# Editing a nanobody against an ArsR-family regulator

The target is a putative bacterial transcriptional regulator of the ArsR family.

Target sequence: MNDKDAVSLFDALAQESRLAIFRLLVRGGSSGMNASTVAERLSIPAPTLSFHLRTLCQCGLVDVQRKGRFMIYRANISLVTELTGFLLENCCAESPGEPCLSPEVVQDRKEKKETS

Starting nanobody, numbered sequentially along the chain: EVQLVESGGGLVQPGGSLRLSCAASGFTFKFRVMGWFRQAPGQEREFVALISSSGSSTDYEDSAKGRFTISRDNAKNTVYLQMNSLKPEDTGVYFCAAAGKESRSTEDYQYWGQGTQVTVSS

A model of the two together, with the target as the first chain:
């Protein structure tokens, strides 16, 4: 991911309705939501919602699964994780010795090369 | 407007090779998983291969393993399928498709091309 990619993703989210749609779909998880549910929950007219969903889909923030006659929309969580990781990469690199990130790191392995 | 345009199909003898290309526009190609599916006459579209958005992960249907190689060039918005050691059973229309996640199911692919014909004739 580069600066241009990040700007494009932020630009897609820089609209009140699109941000609300994305956050609602995040709460929907892997099950997703159909368009009528999203429109009802957010009180957004169907044509306006369709335009916003297209924008979110085309940039990759939302994906679609066809389930019978329904289109199920889901938030792309891994892309957002990649975006936030991009923003924070090289944290404090210009401040030697400073711990910049204080993430709680989930350890998948029992061994570390360094003991702390 | 989203477009996926396949090319490189044709008639080839058994044991021959073809390289399919798919040019993408209208969406952010580098953020999509890309896949190839094929459809023989009277059959449903069947999974052939997929490649992750970065190109770091690939998956193949069993008969394609060792014969087919999927690749992508994110700078050119293009995905490729190199098909070697072609067999008559590889005959069909080959479709390029884009998804938000790795999947063998056509239902997870939002964007589809019109297809390119591959015929392997003895």
């Amino acid at each position: 991911m580069n600066d241009k990619d990040a700007v494009s993703l932020f630009d897609a989210l820089a609209q009140e309705s699109r941000l609300a749609i994305f956050r609602l779909l995040v709460r929907g998880g892997s099950s997703g939501m159909n368009a009528s549910t999203v429109a009802e929950r957010l009180s957004i007219p169907a044509p306006t919602l369709s335009f916003h969903l297209r924008t979110l889909c085309q940039c990759g923030l939302v994906d679609v699964q066809r389930k019978g006659r329904f289109m199920i929309y889901r938030a792309n969580i891994s892309l957002v994780t990649e975006l936030t990781g991009f923003l924070l990469e090289n944290c404090c690199a210009e401040s030697p010795g400073e711990p910049c990130l204080s993430p709680e790191v989930v350890q998948d392995r029992k061994e570390k090369k360094e003991t702390s | 407007e989203v477009q996926l345009v396949e090319s490189g199909g044709g008639l080839v003898q058994p044991g021959g090779s073809l390289r399919l290309s798919c040019a993408a526009s209208g969406f952010t190609f580098k953020f999509r998983v890309m896949g190839w599916f094929r459809q023989a006459p009277g059959q449903e579209r069947e999974f052939v291969a997929l490649i992750s958005s970065s190109g770091s992960s690939t998956d193949y249907e069993d008969s394609a393993k060792g014969r087919f190689t999927i690749s992508r060039d994110n700078a050119k918005n293009t995905v490729y399928l190199q098909m070697n050691s072609l067999k008559p059973e590889d005959t069909g229309v080959y479709f390029c498709a884009a998804a938000g996640k790795e999947s063998r199911s056509t239902e997870d692919y939002q964007y589809w091309g019109q297809g390119t014909q591959v015929t392997v004739s003895s």

All structures and binding effects described here are computed predictions, not measurements.

1. Q: What does T28I do in the binder's CDR1 loop? A: The mutant ranks lower than the starting design. T28 rests against target C59 and forms a backbone-to-backbone hydrogen bond with target Q58. Isoleucine could in principle keep that bond, so the lost hydroxyl or added bulk may be responsible, but the mutant has no reliable pose to check.

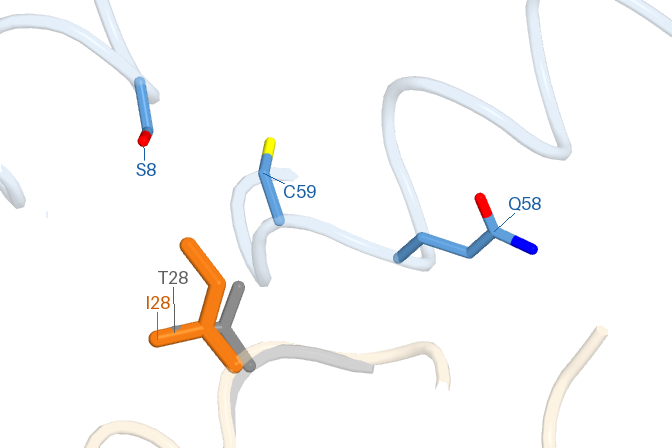
T28I near target S8, Q58 and C59, with the old side chain in gray, the new one in orange and target residues in blue. The close-ups each come from a single predicted structure, whose polar contacts are dashed; a bond that most other predictions lack is treated as absent in the text.

2. Q: How does E107Y fare in the CDR3 loop? A: It is predicted to bind far worse. The backbone of E107 hydrogen-bonds to that of target R66. The tyrosine mutant cannot be placed with confidence, but a neutral ring plausibly suits this positively charged neighbor less well than an acid does.

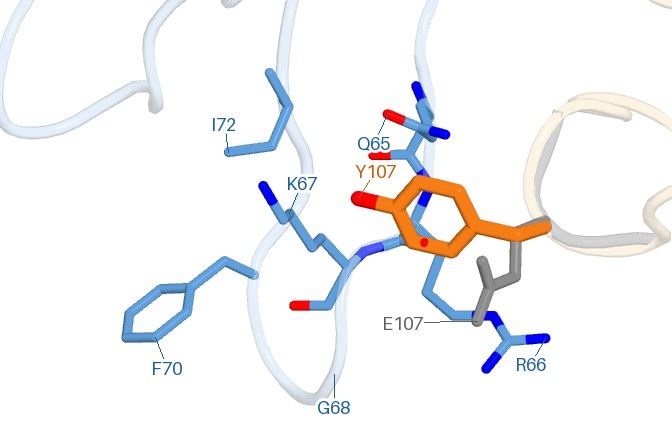
E107Y laid onto the earlier design's pose, near target Q65, R66 and K67.

3. Q: What happens with F31K in CDR1? A: The edit is predicted to be very damaging. F31 nestles among target M1, D5, L9 and L79, a mostly hydrophobic patch. No dependable pose emerges with lysine, whose charge is probably costly to bury there, even with an aspartate nearby.

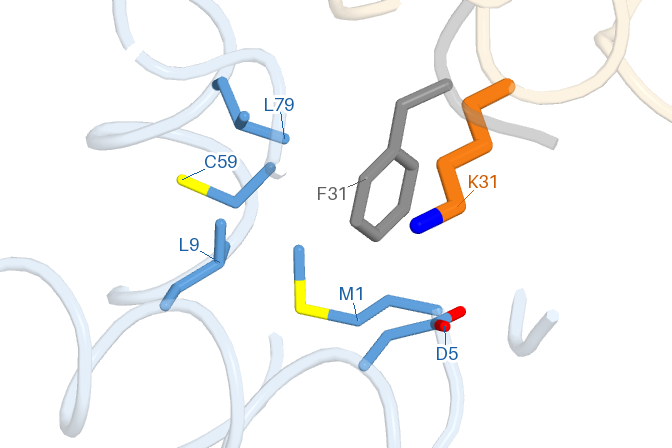
F31K among target M1, D5, L9, C59 and L79.

4. Q: What about G100R in CDR3? A: This mutant ranks far lower. G100 only grazes target D63 and N76. Arginine might seem a partner for that aspartate, but the modelled complex becomes uncertain. There may be too little room, or the loop may need glycine's backbone freedom.

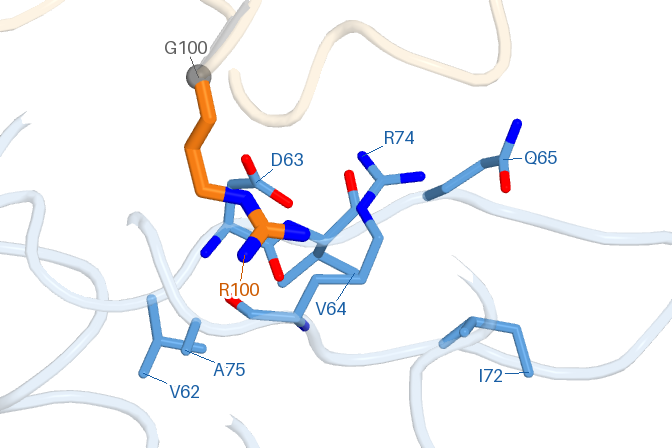
G100R laid onto the earlier design's pose, near target D63, Q65 and R74.

5. Q: How does CDR3 respond to K101W? A: Predicted binding is much worse. K101 sits close to target R74, and tryptophan removes that pairing of positive charges, yet it yields no convincing pose. The contacts do not explain the loss.

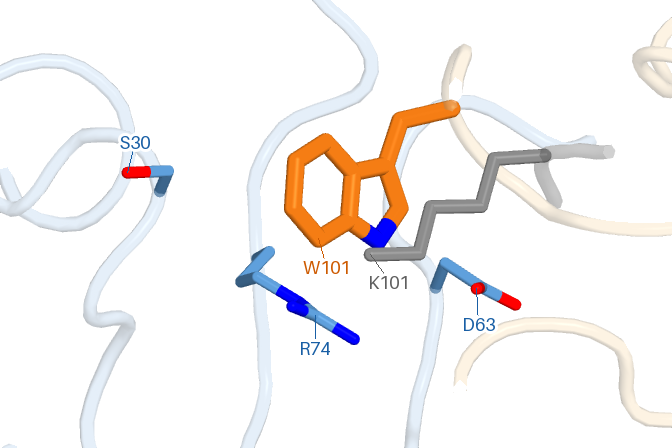
K101W with target S30, D63 and R74.

6. Q: What does K101G do at the same position? A: It also ranks far lower. Glycine removes the like charge beside target R74 without adding bulk, and the binder's placement is again unclear. Since large and tiny replacements both lose, lysine may contribute something the contacts miss, perhaps to the loop's shape.

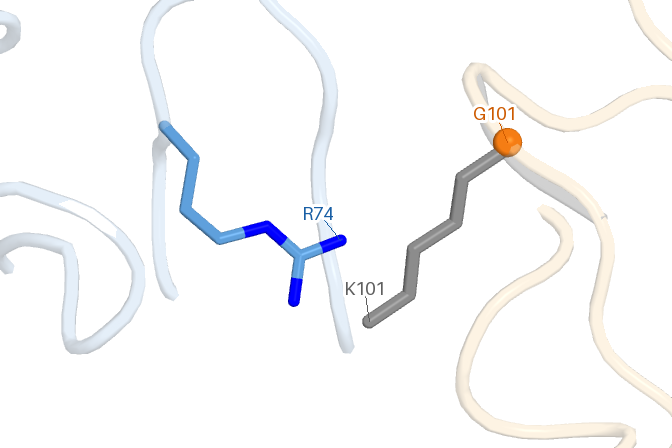
K101G laid onto the earlier design's pose, beside target R74.

7. Q: What is the effect of K30S in CDR1? A: It is predicted to be highly damaging. K30 lies against target D5 and forms a salt bridge with it. Serine is short and uncharged, so losing that pair is a likely cause, although the mutant's pose is too uncertain to read.

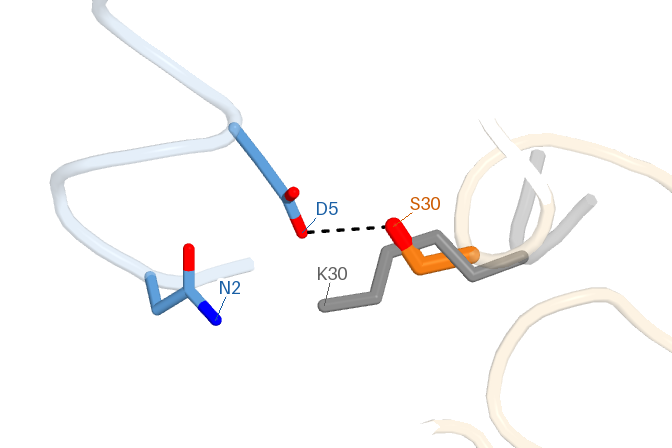
K30S with target N2 and D5.

8. Q: How does T28R compare with the current lead, still the starting design? A: It ranks much lower. A long, charged side chain replaces the threonine beside target Q58 and C59, and no trustworthy pose results. Together with T28I, this suggests that the position prefers a small polar residue.

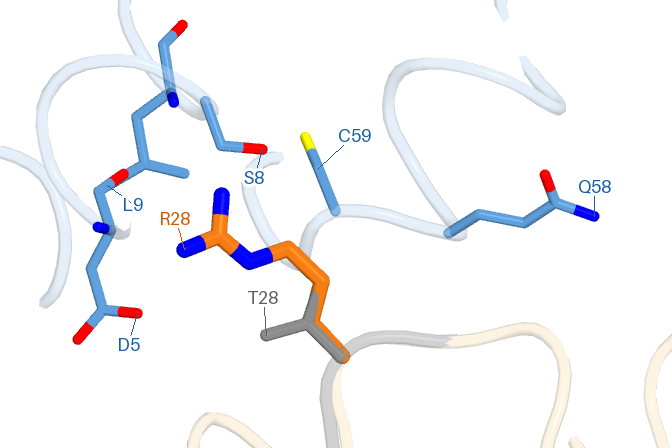
T28R laid onto the earlier design's pose, near target D5, S8, L9, Q58 and C59.

9. Q: What comes of E107D in CDR3? A: The mutant is predicted to bind better and becomes the current lead. D107 keeps the backbone hydrogen bond to target R66, and now also presses against that arginine and forms a salt bridge with it. Aspartate is one carbon shorter than glutamate, which appears to put the same charge in a more useful place.

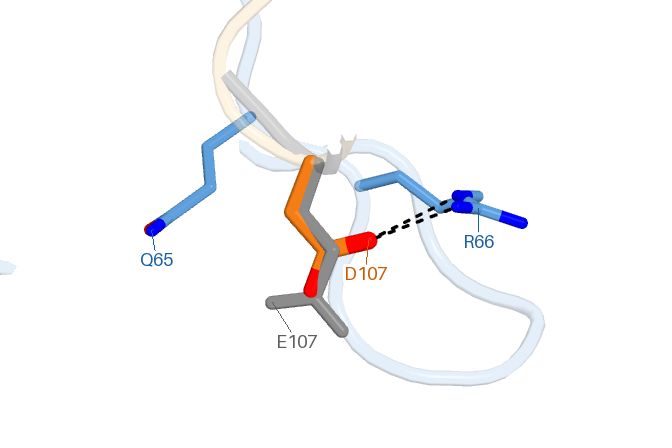
E107D with target Q65 and R66.

10. Q: With E107D carried forward, what does Q110W do in CDR3? A: It ranks far below the current lead. Q110 contacts target C57 and V64, whereas W110 leans on target D63 and R74 and makes a backbone hydrogen bond to target Q65.

The whole binder shifts. Its F31 backbone and S53 gain hydrogen bonds to target N76 and E82, respectively, and its R32 gains a salt bridge to target D63. However, binder F27 loses its packing against target Q58, and T28 loses both its backbone bond to Q58 and its contact with C59. The bulky ring seems to pull CDR1 away from contacts worth more than the new ones.

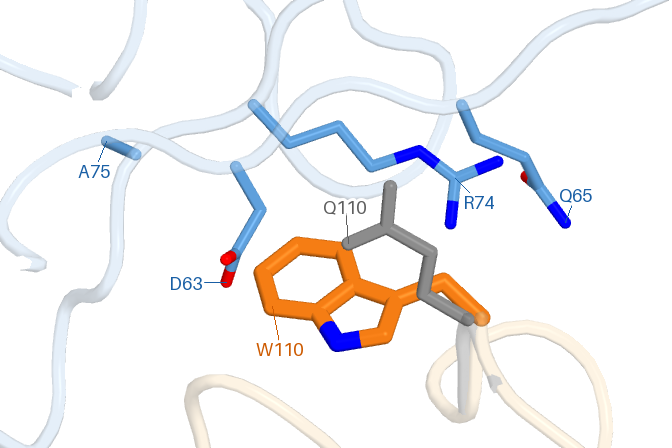
Q110W with the old binder laid onto the new pose, near target D63, Q65, R74 and A75.

11. Q: How does F31N fare in CDR1? A: The mutant is predicted to bind far worse. Small, polar asparagine probably cannot replace the ring's packing against target M1, L9 and L79, and the prediction offers no reliable alternative arrangement.

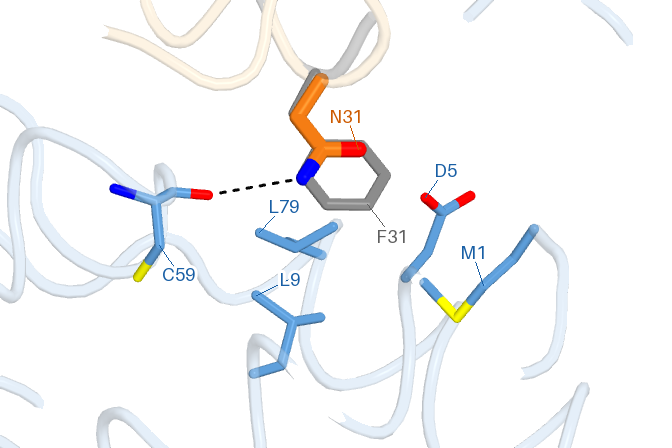
F31N among target M1, D5, L9, C59 and L79.

12. Q: What happens with T106G in CDR3? A: The edit is predicted to be very damaging. T106 only brushes target R66, and the mutant has no clear pose, so direct contacts do not account for the result. Glycine may loosen the loop just where D107 meets the target.

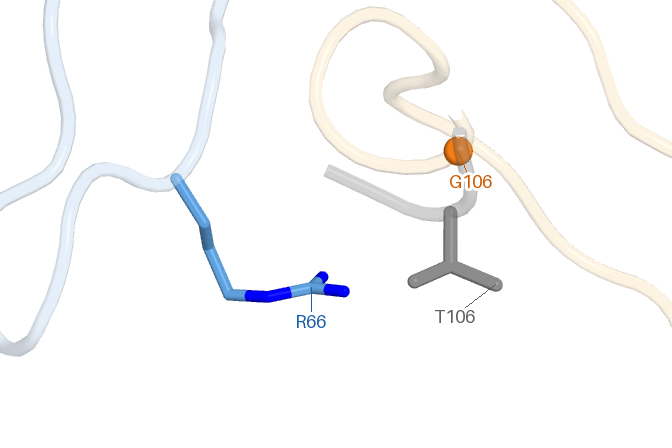
T106G beside target R66.

13. Q: What does F31L do in CDR1? A: It ranks far lower. Leucine keeps a hydrophobic side chain for target M1, L9 and L79, yet the complex cannot be modelled confidently. With lysine and asparagine also losing, the patch seems to need phenylalanine's size or flat shape as well as its greasiness.

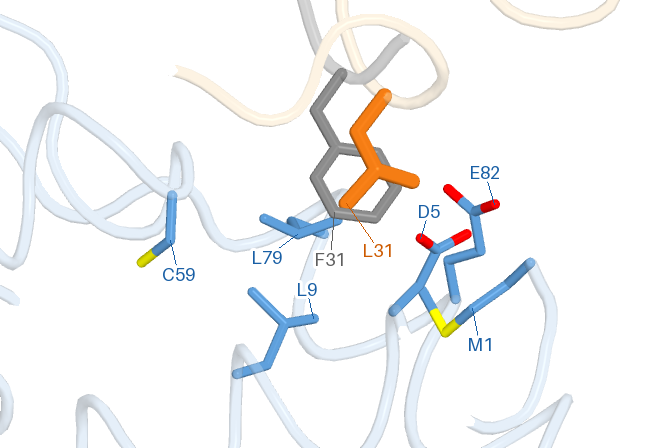
F31L among target M1, D5, L9, C59, L79 and E82.

14. Q: What is the effect of Q110M in CDR3? A: It is predicted to be advantageous, and E107D+Q110M becomes the current lead. Where glutamine lies against target C57 and V64, methionine lies against target D63. Binder R32 also gains a salt bridge to D63 and a contact with target G60. Slimmer and more flexible than tryptophan, methionine may allow that bridge without dislodging CDR1.

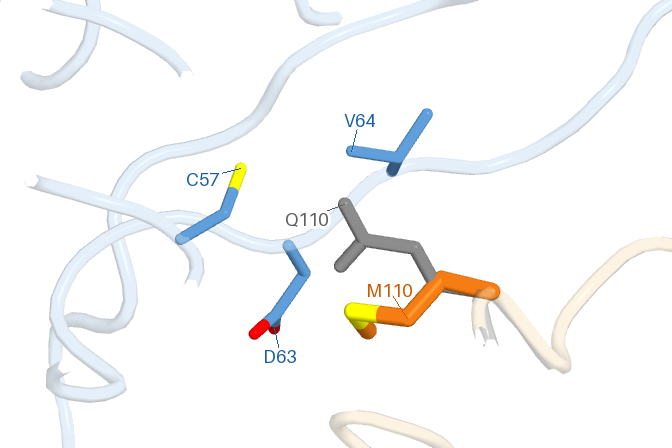
Q110M with target C57, D63 and V64.

15. Q: How does Y111F, at the end of CDR3, compare? A: It is predicted to be tolerated, ranking about the same, and is not carried forward. Y111 only skims target C57 and Q58, while F111 settles against both. Binder M110 gains contact with target V64, and binder K101 is no longer close to target R74, but binder T28 loses a hydrogen bond to the backbone of target Q58. These changes may roughly cancel.

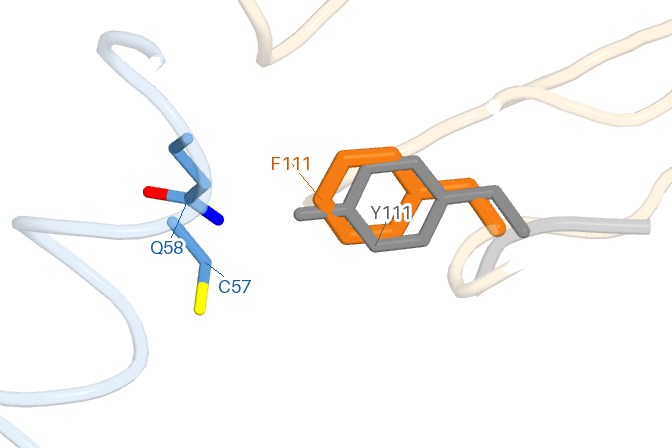
Y111F with target C57 and Q58.

16. Q: What comes of M110A in CDR3? A: Predicted binding is far worse than for the current lead. Alanine gives up the packing against target D63 and hardly reaches target V64. Binder R32 loses its salt bridge to D63 and its contact with target G60, while binder framework residue V2 parts from target Q58. This suggests that a longer side chain at 110 supports contacts beyond its own.

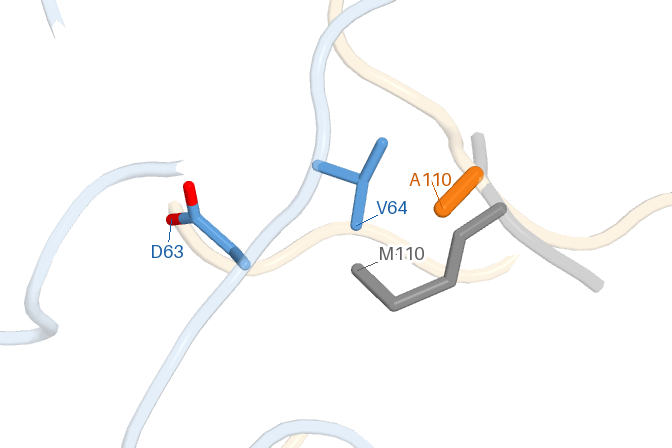
M110A with target D63 and V64.

The best design overall is E107D+Q110M. It ranks far higher than the starting nanobody, and its interface is predicted with moderate confidence.

Final sequence: EVQLVESGGGLVQPGGSLRLSCAASGFTFKFRVMGWFRQAPGQEREFVALISSSGSSTDYEDSAKGRFTISRDNAKNTVYLQMNSLKPEDTGVYFCAAAGKESRSTDDYMYWGQGTQVTVSS

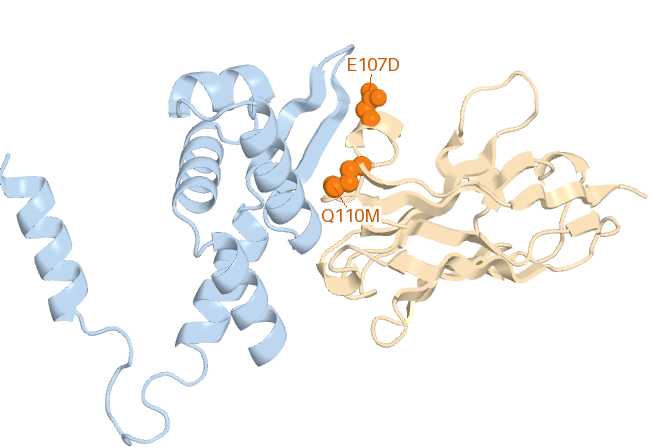
The final complex, with the target in pale blue, the binder in pale orange and the E107D and Q110M side chains as orange spheres.

Against this target, the predictions favor a binder that holds on with both CDR1 and CDR3. In CDR1, they favor phenylalanine at 31 for the hydrophobic patch of target M1, L9 and L79, and a positive charge at 30 for target D5. Binder F27 and a small polar threonine at 28 cover target Q58 and C59. Binder R32, never edited here, pairs with target D63 and hydrogen-bonds to the target backbone at C57 and V62.

In CDR3, the predictions favor a short acid at 107 beside target R66, although the final model retains only its backbone bond and packing, without the salt bridge. Binder D108, also unedited, hydrogen-bonds to target Q65. Position 110 does best with a long, flexible, nonpolar methionine against target D63, and 111 accepts either tyrosine or phenylalanine.

The predictions argue against replacing the binder's F31, removing the charge at 30, enlarging 28, putting tyrosine at 107, or making 110 very bulky or very small. They also suggest caution at binder G100, K101 and T106, where the contacts look marginal or unfavorable, yet every edit tried is predicted to be very damaging.